# Designing a minibinder for bacterial 8-oxo-dGTP diphosphatase

The target is bacterial 8-oxo-dGTP diphosphatase.

Target sequence: MIDVVAAVIVKDNKFLITRRAPKLKLEGMWEFPGGKVEQGETPEEALKRELVEELKIETEIGNYIETSIYEYPNVTVKLMAYFATVISGEIKLSVHDEAKWISISEVENFKFAPADIPFIEKLKEVL

Starting binder sequence: QEYSFEFESHEEVSEFVNELYDEAESPEAKEIAEQILDLNASSWRPDLEIMAQSVAVLAEAMQ

Predicted complex (target, then binder):
Amino acid sequence: MIDVVAAVIVKDNKFLITRRAPKLKLEGMWEFPGGKVEQGETPEEALKRELVEELKIETEIGNYIETSIYEYPNVTVKLMAYFATVISGEIKLSVHDEAKWISISEVENFKFAPADIPFIEKLKEVL
Amino acid sequence: QEYSFEFESHEEVSEFVNELYDEAESPEAKEIAEQILDLNASSWRPDLEIMAQSVAVLAEAMQ
Repeated sequence: MIDVVAAVIVKDNKFLITRRAPKLKLEGMWEFPGGKVEQGETPEEALKRELVEELKIETEIGNYIETSIYEYPNVTVKLMAYFATVISGEIKLSVHDEAKWISISEVENFKFAPADIPFIEKLKEVL
Repeated sequence: QEYSFEFESHEEVSEFVNELYDEAESPEAKEIAEQILDLNASSWRPDLEIMAQSVAVLAEAMQ
């Protein structure tokens, strides 16, 4: 089981969704930015590190949202989501081909990675 | 049958699985290919050795 963190970054009643850039036939799905928790990191430390690496932003990590346990072929992921806010920096994409600020009313316009679906459902309850 | 794959990059994984997706004849094999491509493109993708094991699952489903 792989421990993973994801951030629901909030700003002005919207939250950030991102899409990784597949170079091949299948289009990428939308997801919340994040990554693996490395040895010796807390979830907060991992999220801060991943958001600097991927989006070039410094963030404050807020409350826990939800956990998604998702089974891929030959690997299971435990994905833990937290709210976050931007402290500084401007979003610069490196591994993603697109980022969008959306409201909860817009979520049906996007195809999300299956692992992130529980977070979408939780956000419908709290936003 | 057991399949053993070795990949030198995540790009190589995606290229190979896209080829298998095109060749797959069952909805189940196509779904497995899609899951592997999603995992390989994600922020939480595992190392290449684990990705190769996932590709072996796809290859077995395509027998």

All structures and binding effects described here are computed predictions, not measurements.

## I32F and D38V

What do I32F and D38V, both in helix 2, do to the starting design?

Result: Predicted affinity falls sharply. F32 keeps the isoleucine's contact with target P73, but V38 gives up the aspartate's hydrogen bond to target Y72 and meets target M29 instead. That missing bond may contribute, although contacts also rearrange around binder S43.

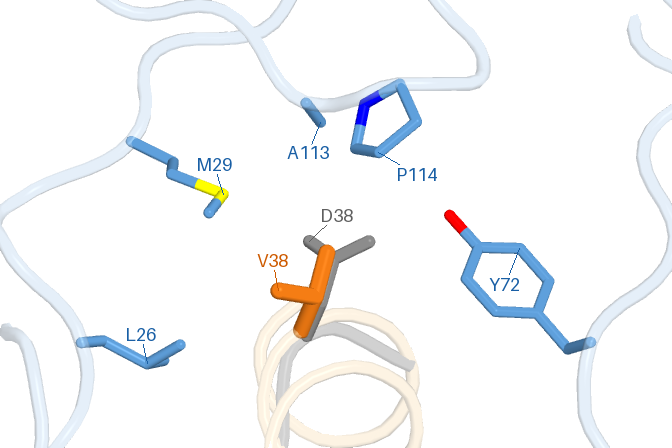
D38V is shown with the old side chain in gray, the new one in orange, and target residues including M29 and Y72 in blue. The close-ups each come from a single predicted structure, whose polar contacts are dashed; only those that persist from model to model count as bonds in the text.

## N18Y, Q35Y and W44T

How does a mutant with N18Y in helix 1, Q35Y in helix 2 and W44T in the following loop fare?

Result: The predicted loss is large, and the mutant cannot be placed reliably. In the starting design, Q35 hydrogen-bonds to target Y70, and W44 lies against target V4, V77 and L79. Threonine is probably too small to cover that hydrophobic patch.

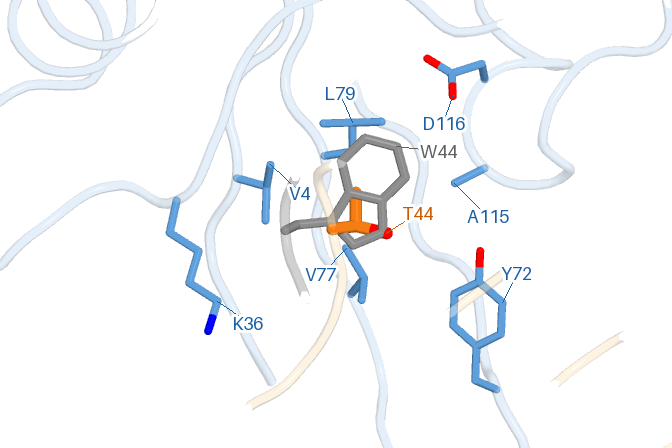
W44T is shown with target V4, V77 and L79.

## N18K and W44R

What happens when N18K and W44R add positive charge to helix 1 and the loop?

Result: The mutant is far less likely to bind, by the model. K18 still touches target L24. R44 forms salt bridges with target E31 and D116 but leaves V77, and binder D22 loses its salt bridge to target K25. The new ion pairs may not repay the cost of burying a charge.

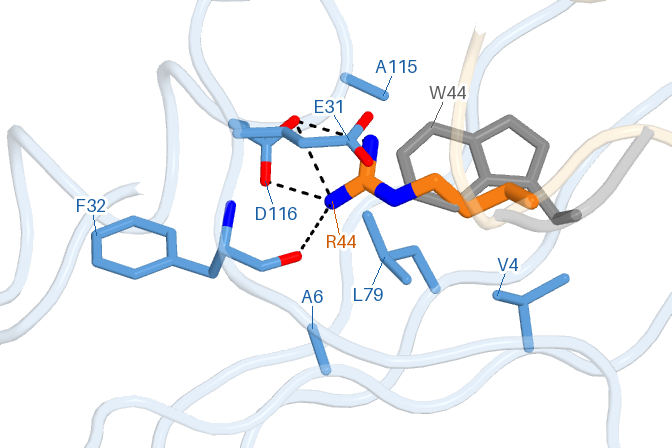
W44R appears among target V4, E31, L79 and D116.

## E15Y, N18F and L37W

What comes of the aromatic substitutions E15Y and N18F in helix 1 and L37W in helix 2?

Result: Predicted affinity decreases. All three rings reach target L24, although positions 15 and 37 have no steady contact beforehand. Binder D22, however, loses its salt bridge to target K25, suggesting that extra hydrophobic contact here is a poor trade for charge pairing.

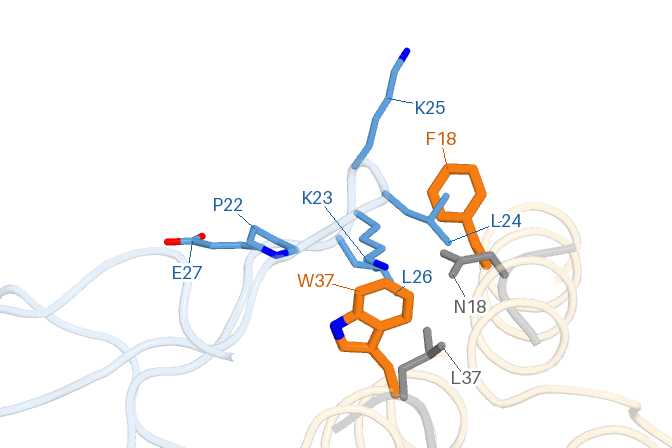
N18F and L37W are drawn beside target L24, K25 and L26.

## S54W and V57I

How does helix 3 respond to S54W and V57I?

Result: There is a large predicted loss, with no dependable model of the complex. The original S54 and V57 both rest against target P73, and the serine hydrogen-bonds to its backbone. Tryptophan removes that hydroxyl and may be too bulky for so close an approach.

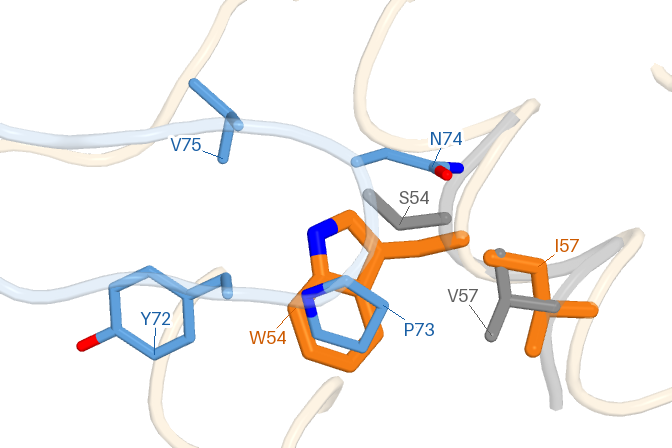
S54W and V57I are shown with target P73 and N74.

## A41S, W44R and V57K

What is the effect of A41S in helix 2, W44R in the loop and V57K in helix 3?

Result: Predicted affinity falls. S41 keeps the backbone hydrogen bond to target R20 and adds a bond to K23, while binder position 57 moves from target P73 to N74. R44 again pairs with target E31 and D116, leaving V77 and L79. The lost hydrophobic contact may outweigh the polar additions.

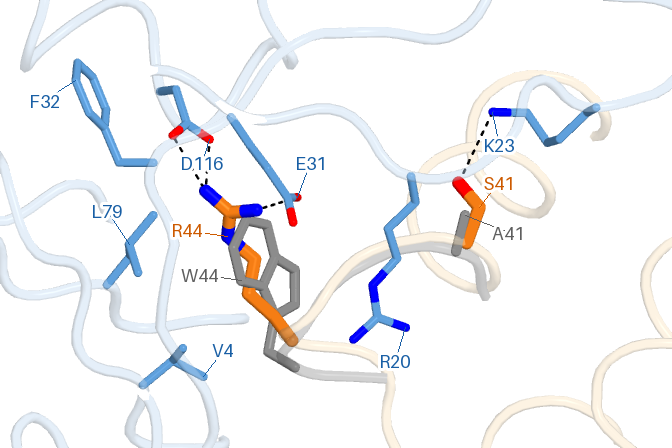
W44R and A41S appear with target R20, K23, E31 and D116.

## S14K, S42Y and V57Y

Where do S14K in helix 1, S42Y in the loop and V57Y in helix 3 leave the design?

Result: The model makes it much less likely to bind. K14 only grazes target K23, a like charge, and Y57 stays on target P73. Unlike the serine, Y42 presses against target R20 and A113 and hydrogen-bonds to Y72. Its bulk may disturb the loop, since binder S43 loses its bond to target R20.

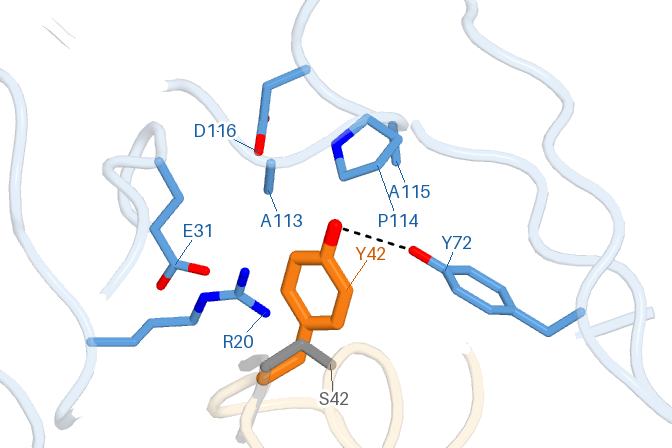
S42Y is drawn with target R20, Y72 and A113.

## L39F and A41V

What follows when L39F and A41V enlarge two side chains in helix 2?

Result: Predicted affinity drops steeply, and the binder's position becomes uncertain. Beforehand, L39 nestles against target Y72 and V75, and the backbone of A41 hydrogen-bonds to target R20. Either site may lack room for a larger residue.

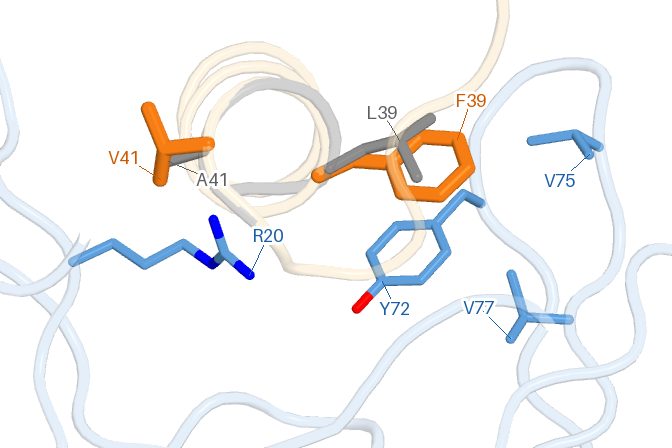
L39F and A41V are shown with target R20, Y72 and V75.

## D38A, A41T and S42N

How do D38A and A41T in helix 2 combine with S42N in the loop?

Result: They bring a large predicted loss. A38 trades the hydrogen bond to target Y72 for contact with M29, and binder T41 trades the backbone bond to target R20 for contact with L24. Binder N42, like the serine, only brushes the target. The lost bonds are a plausible cause.

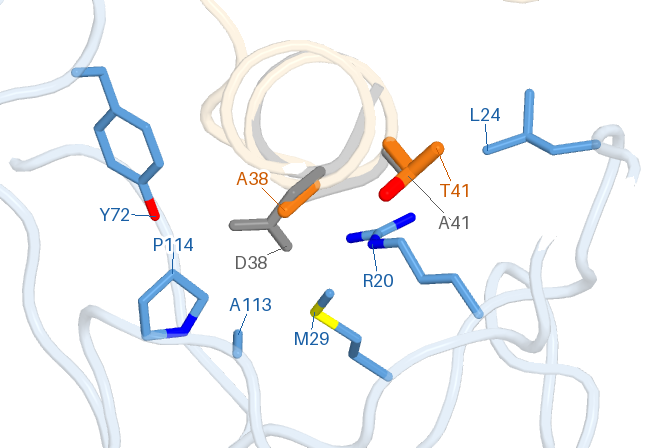
D38A and A41T appear beside target R20, L24, M29 and Y72.

## Q35E and S54M

What do Q35E in helix 2 and S54M in helix 3 change?

Result: Predicted affinity decreases greatly, and no trustworthy bound arrangement emerges. Methionine cannot reproduce the serine's hydrogen bond to the backbone of target P73. Glutamate puts a charge where a neutral amide bonds to target Y70. Either could be responsible.

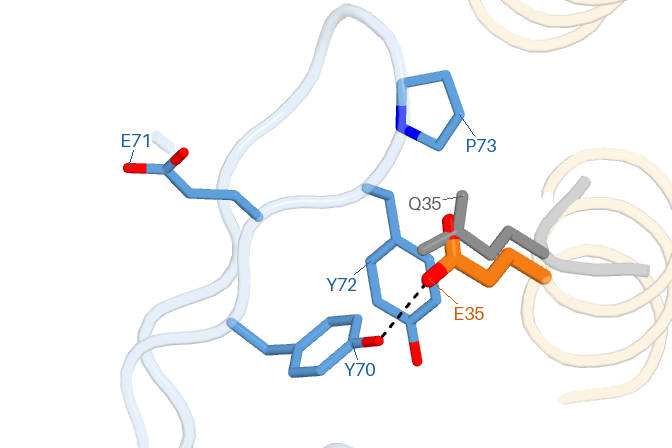
Q35E is shown with target Y70, E71 and P73.

## D22Q and Q35H

How does the binder fare with D22Q in helix 1 and Q35H in helix 2?

Result: It is far less likely to bind, by the model, and its placement is unresolved. Q22 lacks the charge for the salt bridge to target K25, and H35 may not match the glutamine's fit against target Y70 and P73.

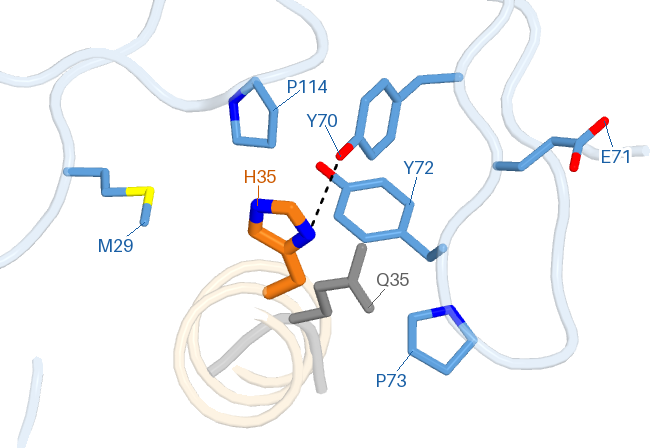
Q35H is drawn alongside target Y70, Y72 and P73.

## S14D, E34L and W44F

What comes of S14D in helix 1, E34L in helix 2 and W44F in the loop?

Result: Predicted affinity rises, and this mutant becomes the current lead, carrying all three substitutions forward. D14 forms a salt bridge with target K23, where serine has no steady contact. Binder position 34 moves from target L26 to K25. F44 keeps target V4 and V77, exchanging L79 for K36 and Y72. The added charge pair and a ring that still covers the hydrophobic patch may both help, but no substitution is tested alone.

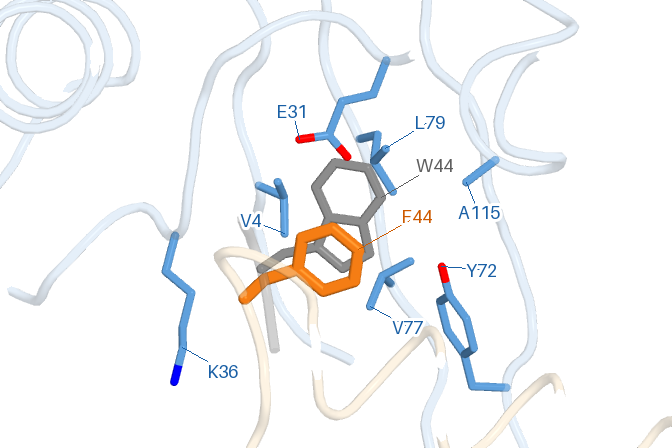
W44F appears among target V4, K36, Y72 and V77.

## L39V, S42L and S54N

How does the current lead respond to L39V in helix 2, S42L in the loop and S54N in helix 3?

Result: A large predicted loss follows, without a reliable complex to inspect. Valine may fall short of target Y72 and V75, leucine may crowd the loop near target R20, and asparagine may not fit the serine's place against target P73.

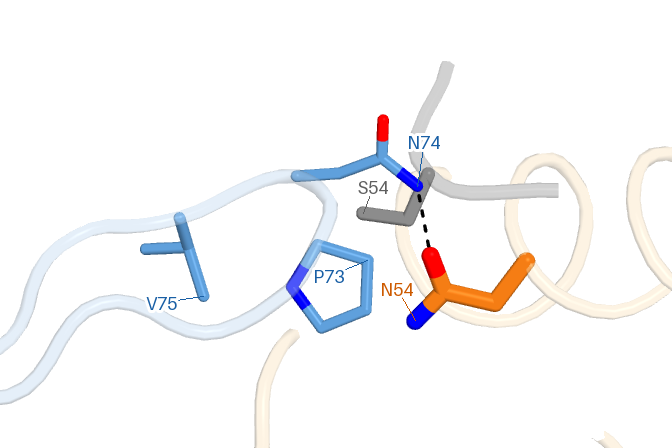
S54N is shown with target P73, N74 and V75.

## D14W and L37R

What happens with D14W in helix 1 and L37R in helix 2?

Result: Predicted affinity falls far below that of the current lead. W14 touches target P22 in place of the salt bridge to K23, while binder R37 only skims target E27. Binder N18 and Y21 also lose contacts. Removing an acid and adding a base probably suits this lysine-rich target loop poorly.

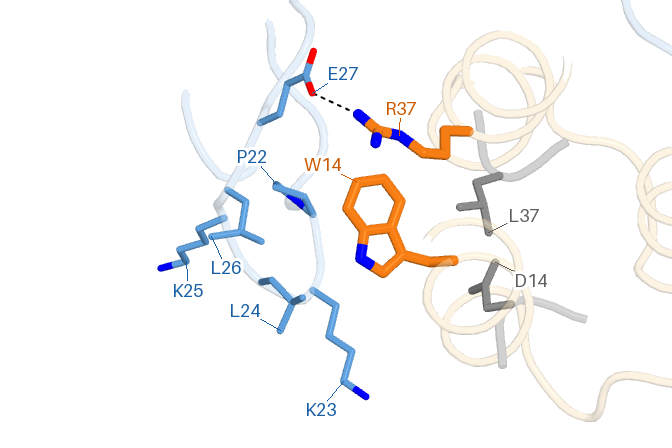
D14W and L37R are drawn with target P22, K23, K25 and E27.

## D22T, L34F and L37A

What is the effect of D22T in helix 1 with L34F and L37A in helix 2?

Result: The mutant shows a large predicted loss. T22 has no steady contact, so the salt bridge to target K25 disappears. F34 leaves that lysine for target L26 and M29, and binder A37 meets target L24. Binder Y21 lets go of the lysine too, so a weaker hold on it is a likely explanation.

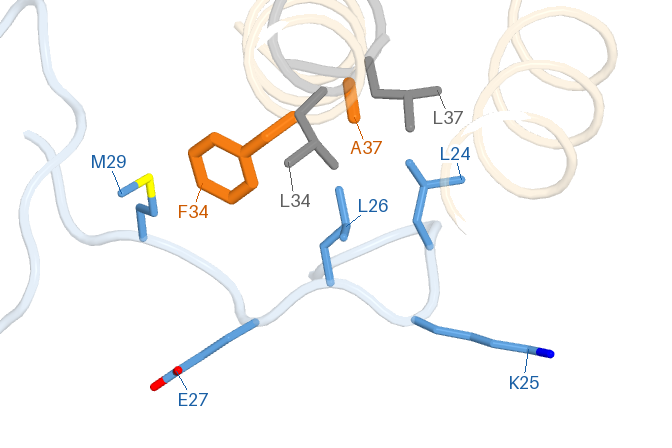
L34F and L37A appear with target L24, K25, L26 and M29.

## L37A, S42N and Q53A

Where do L37A in helix 2, S42N in the loop and Q53A in helix 3 take the current lead?

Result: Predicted affinity decreases sharply. A37 contacts target L26, and binder N42 remains marginal. A53 still touches target N74 but cannot make the glutamine's hydrogen bond, while binder Y21 and L34 part from target K25. Both losses may matter.

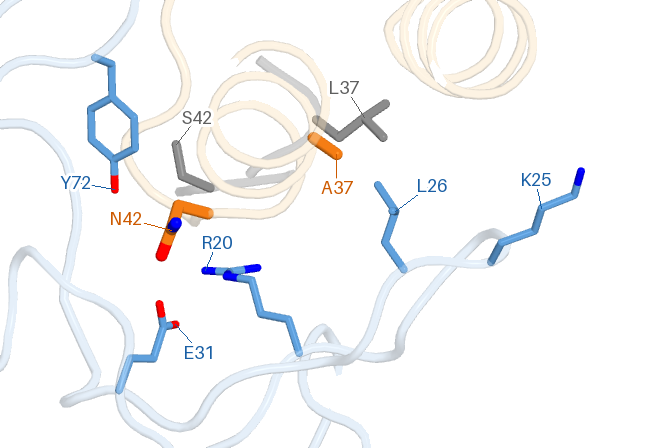
L37A and S42N are shown with target R20, K25, L26 and Y72.

## A41L, F44R and P46V

How does A41L in helix 2 combine with F44R and P46V in the loop?

Result: Binding is much less likely, by the model, and the binder shifts on the target. L41 loses the backbone bond to target R20, and binder position 46 moves from target V75 to I2. Binder R44 pairs with target E31 and D116 but sits near the positive R20. Every mutant with arginine here shows a predicted loss, which suggests that the site prefers an aromatic ring.

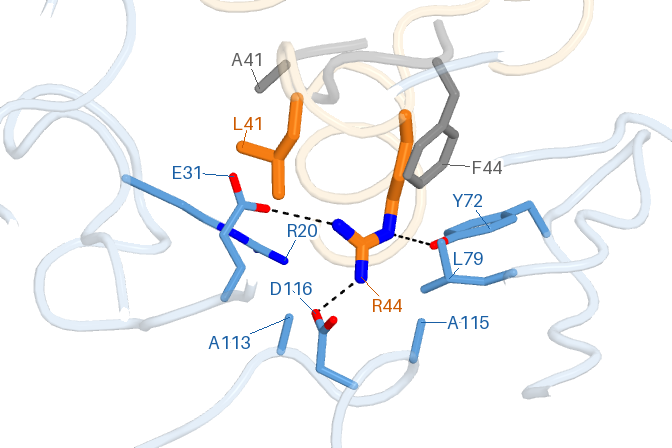
F44R and A41L are drawn among target R20, E31, Y72 and D116.

## N18D and I50T

What do N18D in helix 1 and I50T in helix 3 change?

Result: They give a predicted gain, and both join the current lead. D18 keeps the asparagine's contact with target L24 and its hydrogen bond to the K25 backbone, and adds a salt bridge to that lysine. T50, like the isoleucine, only grazes target N74 and V75. Adding charge with little change of shape seems the likelier cause, though the two substitutions are not separated.

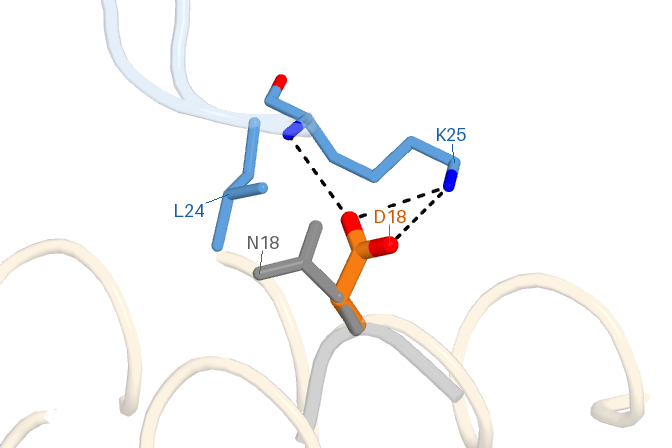
N18D is shown beside target L24 and K25.

## Q35P and D38L

How does helix 2 respond to Q35P and D38L?

Result: Predicted affinity falls, and neither is kept. P35 still meets target P73, although proline can strain a helix. L38 gains hydrophobic contact with target L26, M29 and P114 but forfeits the hydrogen bond to Y72. Valine and alanine here also lose that bond in mutants with predicted losses, suggesting that it matters.

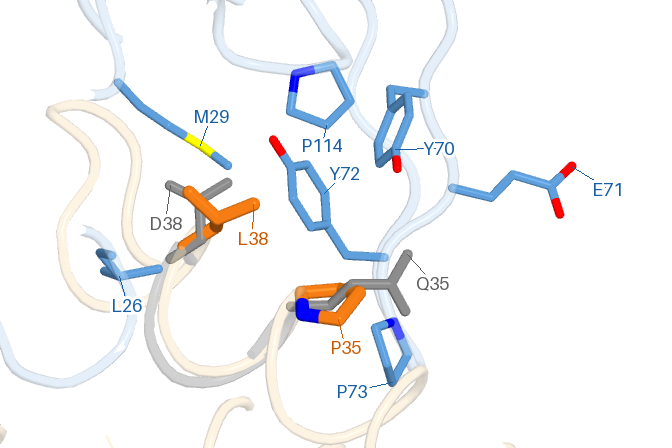
D38L and Q35P appear with target L26, M29, Y72, P73 and P114.

## The final design

The best design carries S14D, N18D, E34L, W44F and I50T, a large predicted gain over the start.

Final binder sequence: QEYSFEFESHEEVDEFVDELYDEAESPEAKEIALQILDLNASSFRPDLETMAQSVAVLAEAMQ

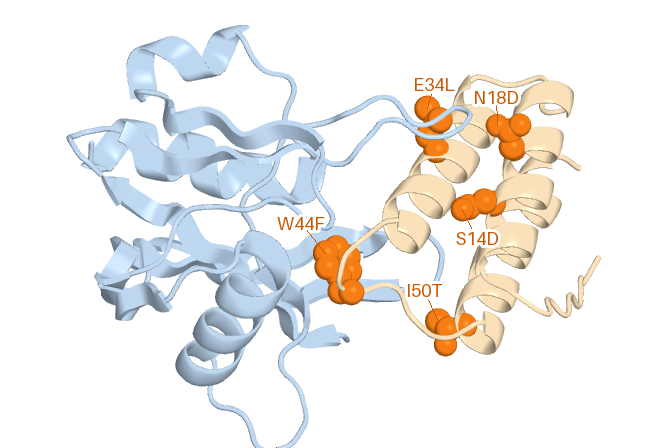
The whole complex shows the target in pale blue and the binder in pale orange, with side chains that differ from the start as orange spheres.

## What does this target want from a binder?

The predictions favor acidic side chains along helix 1, where binder D14 pairs with target K23, and binder D18 and D22 pair with target K25. Binder Y21, L34 and L37 add nonpolar contact with the same target loop. Mutants that remove these acids or bring bulky rings to positions 14 and 18 show predicted losses.

Around target Y72 to V75, the model favors a close fit with specific hydrogen bonds: binder D38 to target Y72, binder Q53 to target N74, and the small binder S54 to the backbone of target P73. Binder I32, Q35, I36 and V57 surround that proline, and binder L39 lies against target Y72 and V75.

In the binder's loop, the predictions favor an aromatic residue at position 44, phenylalanine in the best design, against target V4 and V77. Small residues at positions 41 to 43 appear to preserve the nearby hydrogen bonds, which run from binder A41, S43 and R45 to target R20, G34 and K36, respectively.

The model argues against arginine or threonine at binder position 44, larger residues at 41, 42 and 54, and replacing Q35 or D38. Because every mutant combines substitutions, these preferences are inferences. The recurring pattern is that new hydrophobic contact seldom makes up for a lost hydrogen bond or salt bridge in predicted affinity.